# Nanobody design against COX assembly mitochondrial protein

Target, COX assembly mitochondrial protein from Pucciniomycotina: METLSRREEEVLRKSLKSDALKTCDPVVRDFAQCTEGRTVSIVWTCRKPLRAMQDCLRIHMSQDVVDQAKVDFLARRKASAQGAQPVISQAQMPSA

Starting nanobody (VHH), numbered sequentially along the chain: EVQLVESGGGLVQAGGSLRLSCVASGITISNSKLAWYRQPPGNERDWVATIYGRRISYADSVKGRFTVSRDNAKNTLYLQMNSLEPEDTATYYCWDLTSSIWGQGTLVTVSS

Computed backbone of the complex, before any changes:
Amino acid sequence: METLSRREEEVLRKSLKSDALKTCDPVVRDFAQCTEGRTVSIVWTCRKPLRAMQDCLRIHMSQDVVDQAKVDFLARRKASAQGAQPVISQAQMPSA
Amino acid sequence: EVQLVESGGGLVQAGGSLRLSCVASGITISNSKLAWYRQPPGNERDWVATIYGRRISYADSVKGRFTVSRDNAKNTLYLQMNSLEPEDTATYYCWDLTSSIWGQGTLVTVSS
Repeated sequence: METLSRREEEVLRKSLKSDALKTCDPVVRDFAQCTEGRTVSIVWTCRKPLRAMQDCLRIHMSQDVVDQAKVDFLARRKASAQGAQPVISQAQMPSA
Repeated sequence: EVQLVESGGGLVQAGGSLRLSCVASGITISNSKLAWYRQPPGNERDWVATIYGRRISYADSVKGRFTVSRDNAKNTLYLQMNSLEPEDTATYYCWDLTSSIWGQGTLVTVSS
């Protein structure tokens, strides 16, 4: 059974959080703009952009996204090990 | 430079279908993280769907009705919209995360 190391999982989760914020940036900015100059009733007044931001972030930070990202990471790690044929490409590798 | 051009919008009756296209230049669709957003008239933008590599994510309001796909040979992103509802009325945009470039949008009007 293949799993991610603790370090691999930390890097992956940080990357996913960054990706979610970038993906949802337009709705995050729409909410931020709605809150400019307001200190009272932000939850009520900005409820629509707040909901749009929350819905976007929830989906991109969901366990389903995390699980799929782990599957994709393991598939890439496996393909990299199998696709790198030592006979043909060992001399052309850029790293040690 | 990155340019995105949306097309395929129009007037359609509720329950109908429409396919939007987003033709890209300056980027390669297969290597890019792209999203569909929409802005209903007089309202804030909503996230619709995102594609990056094999990962495709959908907003709950469109899951099961909308499908994202791409044609790498034409460098084009598609949004297939089925079972359209009046609430889907909006200007639809494609957006490239890396460059933060938007297209000009294509209007979809769903009448009841």

All structures and effects here were predicted, not measured, and real binding may differ.

## The CDRs along the target's helices

Applied to the starting binder, the first incumbent, T50->P was predicted to be detrimental to binding. In CDR2, T50 had rested against target T23 and hydrogen-bonded to target H60. Proline has no side-chain group to make that bond, and the candidate could not be placed reliably on the target.

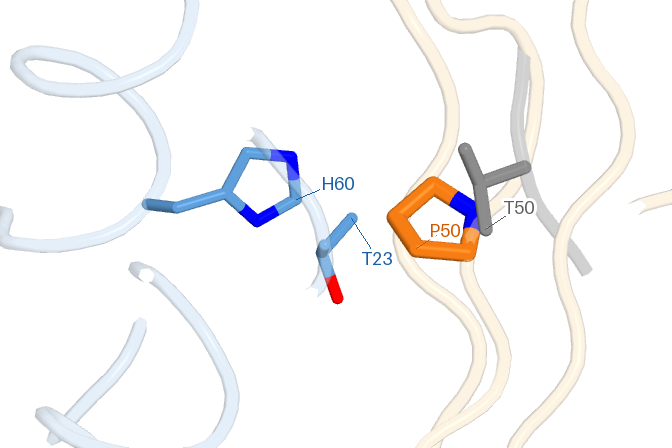
T50->P beside target T23 and H60, with the old side chain in gray, the new one in orange and target residues in blue. Throughout, dashed lines are the polar contacts of just the one model drawn; the text counts only contacts that most of the models share.

Modeling suggested that, upon R55->K in CDR2, the binder lost affinity. R55 had only grazed target V65, Q68 and A69, yet the lysine candidate had no dependable binding mode. The charge was conserved, and such faint contacts did not explain the loss.

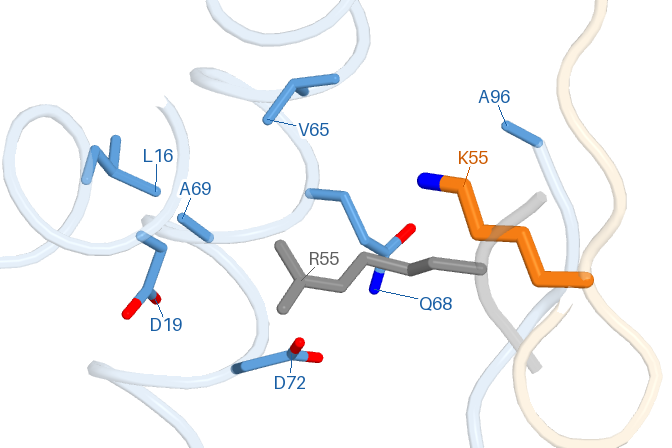
R55->K with target residues including D19, V65, Q68 and A69.

In the L97->K candidate, predicted binding was weaker than in the incumbent. This CDR3 leucine had lain against target K22 and T23. No convincing complex emerged, perhaps because the substitution put a positive charge next to that of K22.

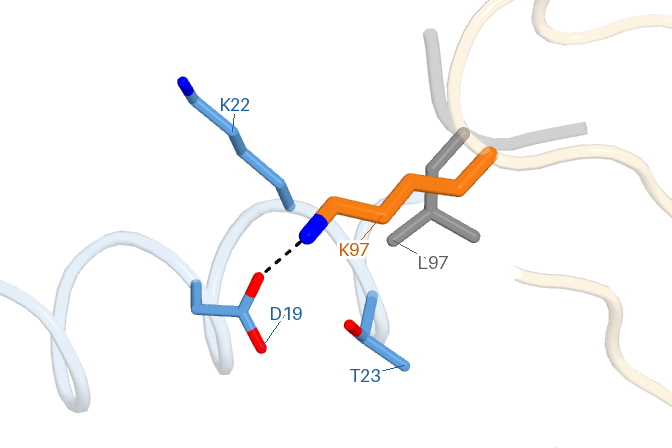
L97->K near target D19, K22 and T23.

The computed effect of K33->A in CDR1 was to weaken binding. K33 had donated a hydrogen bond to target T23, which alanine's methyl group cannot do. Losing it may be why the binder's placement became uncertain.

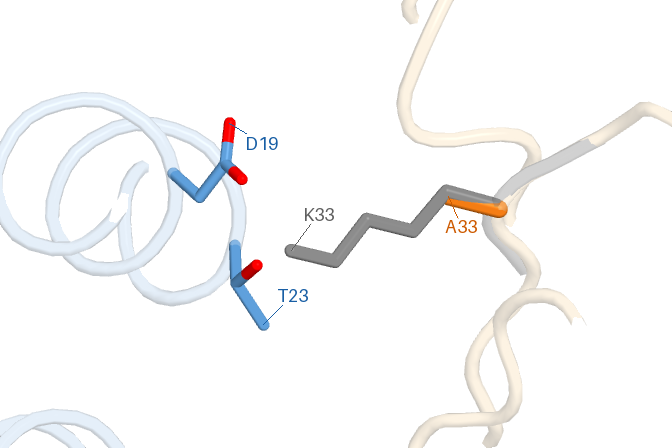
K33->A overlaid on the earlier design's pose, near target D19 and T23.

Under A59->D, predicted affinity moved downward. Binder A59, in CDR2, had just brushed target I59, and the candidate found no reliable orientation. A carboxylate may have been poorly suited to that hydrophobic neighbor.

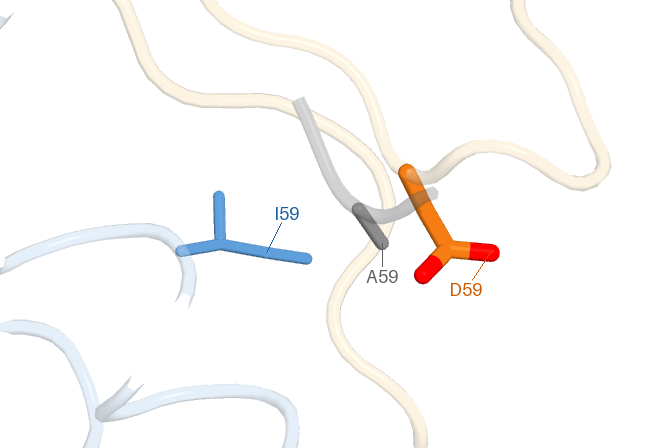
Binder A59->D next to target I59.

The CDR2 substitution R54->K was predicted to be roughly neutral for binding. Neither side chain kept a steady contact with the target, consistent with a peripheral position. The starting design remained the incumbent.

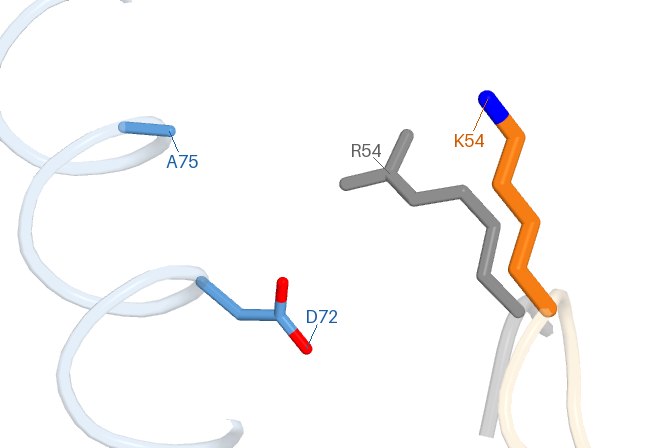
R54->K with target D72 and A75.

## CDR2 opposite target T23 and H60

With T50->V, modeling suggested that the binder lost affinity, and it gave no trustworthy complex. Valine has nearly threonine's shape but a methyl in place of the hydroxyl, which pointed to the hydrogen bond with target H60 as the missing ingredient.

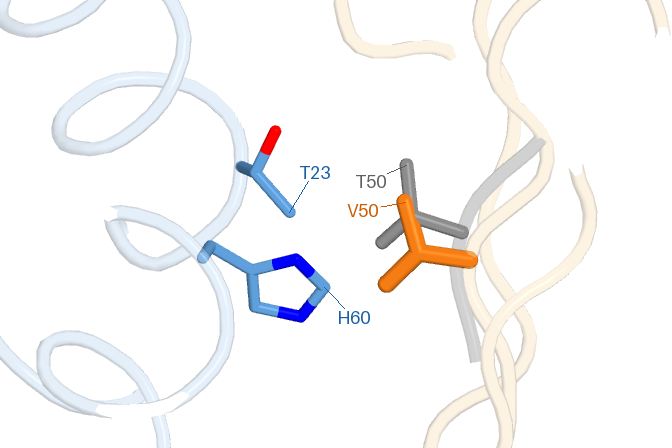
T50->V near target T23 and H60.

The T50->I candidate was expected to bind more weakly than the incumbent, and its position on the target was unresolved. Isoleucine offered more hydrophobic surface to target T23, but this apparently could not replace a polar partner for H60.

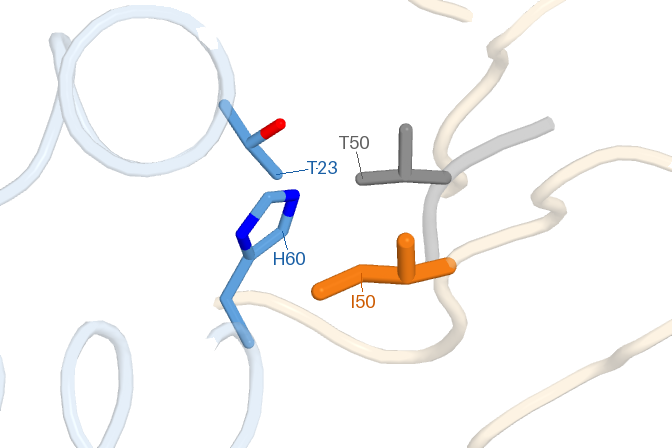
T50->I alongside target T23 and H60.

In the prediction, T50->K weakened binding, leaving no well-defined complex. Lysine can donate hydrogen bonds, but it was probably too long, or too charged, for threonine's place between target T23 and H60.

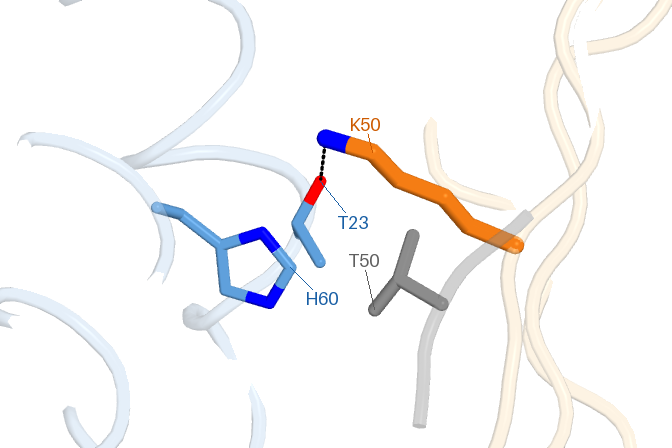
T50->K with target T23 and H60.

Under T50->N, computed affinity moved upward. Asparagine's short, neutral amide kept the hydrogen bond to target H60 while giving up the packing on T23. Binder Y52 now packed against T23 and hydrogen-bonded to it, and binder R55 formed a salt bridge with target D19, although binder W95 lost its packing on target P26. The new CDR2 contacts may have outweighed the losses, and this candidate became the incumbent.

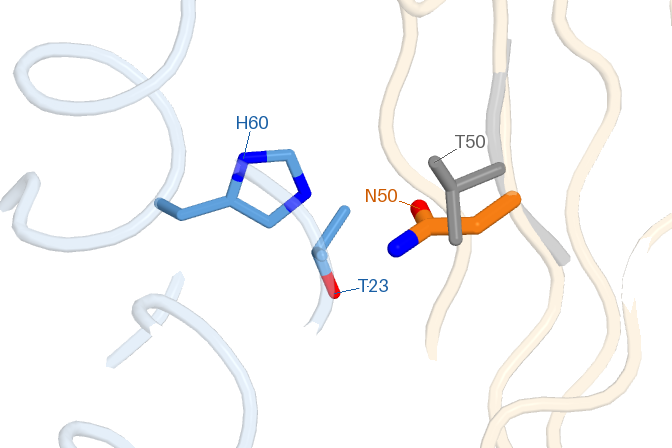
T50->N near target T23 and H60.

Applied to this incumbent, I56->P was predicted to be beneficial for binding. In CDR2, I56 had only skimmed target Q68, and proline made no lasting contact, so the benefit was probably indirect, perhaps from a stiffer backbone. Binder R55 exchanged its salt bridge with target D19 for packing on V65, binder L97 shifted from D19 to T23, and binder W95 returned to P26. T50->N/I56->P was carried forward.

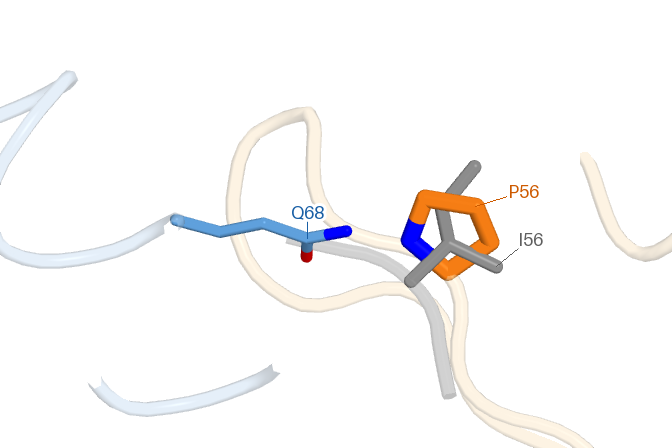
I56->P with target Q68.

Modeling suggested that, upon the reversion N50->T, the binder lost much of its affinity. Threonine still hydrogen-bonded to target H60 and packed on both H60 and T23. However, binder Y52 lost its hydrogen bond and packing with T23, and binder R55 left target V65. Asparagine's advantage therefore seemed to lie in the contacts it allowed its neighbors.

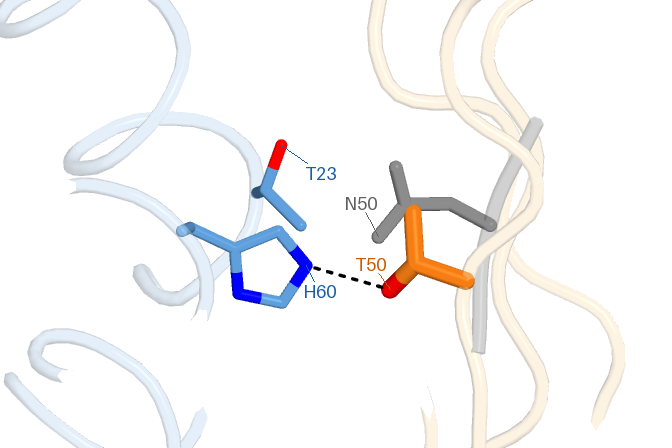
N50->T beside target T23 and H60.

In the S57->D candidate, predicted binding was far weaker than in the incumbent, with no credible arrangement of the two chains. This CDR2 serine had lightly touched target I59, H60 and V65. A larger, charged group was probably hard to accommodate against that mostly hydrophobic patch.

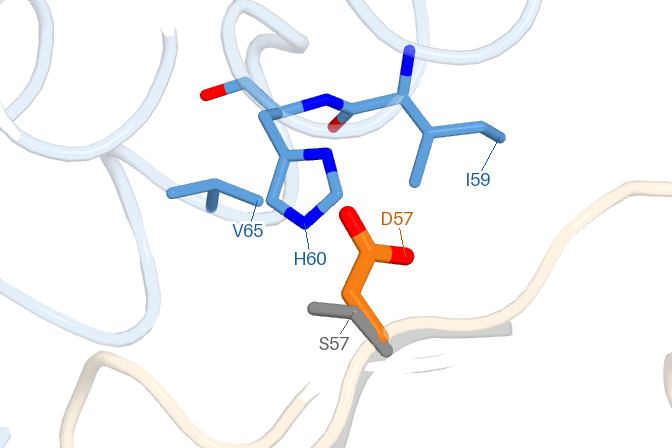
S57->D overlaid on the earlier design's pose, near target I59, H60 and V65.

## CDR3 and CDR1 around target K22 and T23

The modeled effect of L97->I was to strengthen binding. Leucine had packed on target K22 and T23, whereas isoleucine packed on K22 alone. Binder Y52 also lost its packing on T23, so the contacts did not account for the gain, though the branched side chain may have fitted better along K22's aliphatic stem. The incumbent became T50->N/I56->P/L97->I.

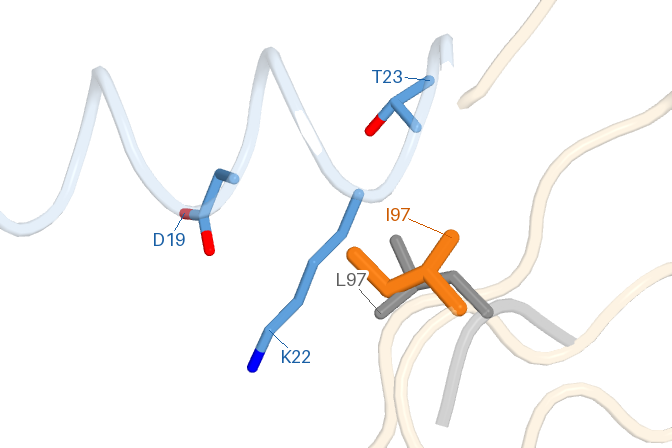
L97->I near target D19, K22 and T23.

Under W95->R in CDR3, expected affinity fell sharply, and the binder could not be positioned with confidence. The tryptophan's broad ring had covered target K22, T23 and P26. Arginine probably could not reproduce that packing, and it brought another positive charge toward K22.

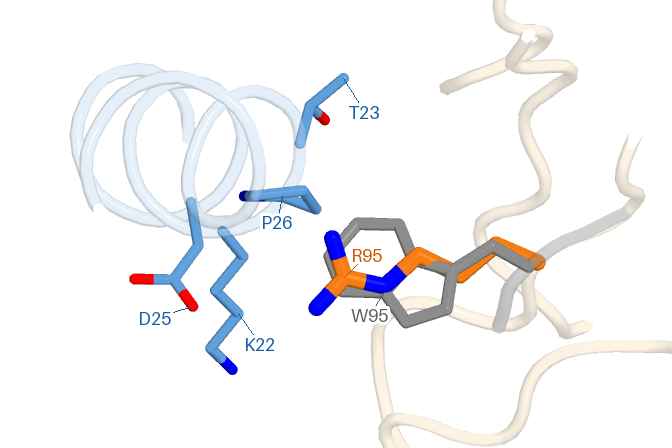
W95->R overlaid on the earlier design's pose, with target K22, T23, D25 and P26.

The CDR1 substitution A35->H was predicted to be strongly detrimental to binding, and no reliable complex was obtained. A35 had made only a glancing contact with target T23. An imidazole ring may have crowded T23 or the binder side chains gathered around it.

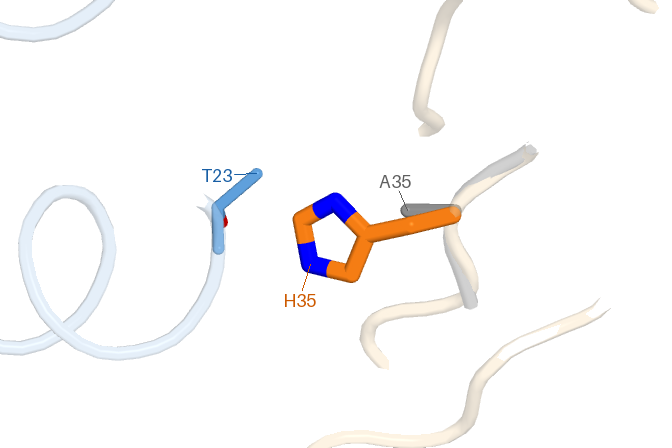
A35->H overlaid on the earlier design's pose, beside target T23.

Modeling suggested that, upon I97->S, the binder lost affinity. Serine still contacted target K22, and binder Y52 regained its packing on T23, but framework Y37 lost its packing on target V27. Together with the lysine result, this suggested that position 97 preferred a hydrophobic side chain. The incumbent was unchanged.

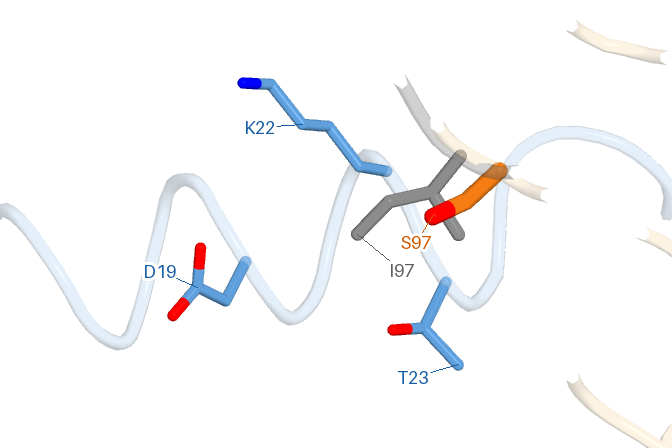
I97->S near target D19, K22 and T23.

## The whole interface

The best design was T50->N/I56->P/L97->I, predicted to bind far better than the start, although its modeled interface was only moderately confident.

Its sequence: EVQLVESGGGLVQAGGSLRLSCVASGITISNSKLAWYRQPPGNERDWVANIYGRRPSYADSVKGRFTVSRDNAKNTLYLQMNSLEPEDTATYYCWDITSSIWGQGTLVTVSS

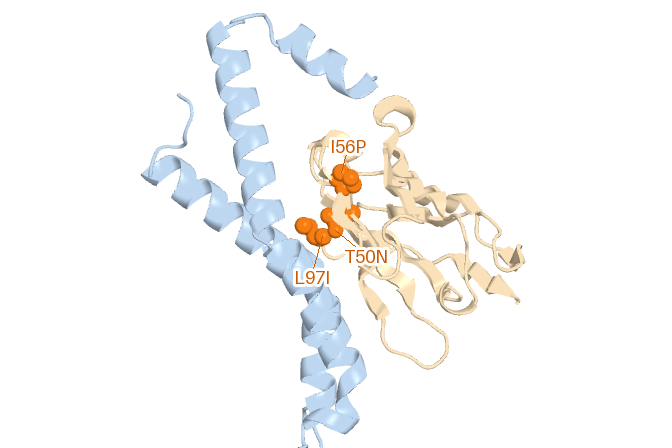
The final complex, with the target in pale blue, the binder in pale orange and the side chains that differ from the start as orange spheres.

The predictions favored a binder that surrounded the target's helical stretch from D19 to D30. In CDR3, they preferred a broad aromatic, W95, over target K22, T23 and P26, and a branched hydrophobic residue, I97, against K22. Binder Y52 hydrogen-bonded to target T23, and binder K33 now formed a salt bridge with target D19. Opposite target H60, they favored a short, neutral hydrogen-bonding side chain at position 50, with asparagine ahead of threonine. Proline was preferred to isoleucine at 56, and arginine to lysine at 55, where it finally packed on target Q68.

The framework carried much of the remaining interface, though no substitution tested it. Binder Y37 hydrogen-bonded to the backbone of target T23 and packed on P26 and V27, binder W102 also lay on P26, and binder W47 covered target C56, I59 and H60. Binder E44 rested on target P49, while salt bridges joined binder R45 to target D30 and binder D60 to target R58.

The predictions argued against hydrophobic residues, proline or lysine at binder position 50, positive charge at 95 or 97, and aspartate at 57 or 59 beside target I59. They also disfavored shrinking binder K33 to alanine or I97 to serine, and enlarging A35 to histidine.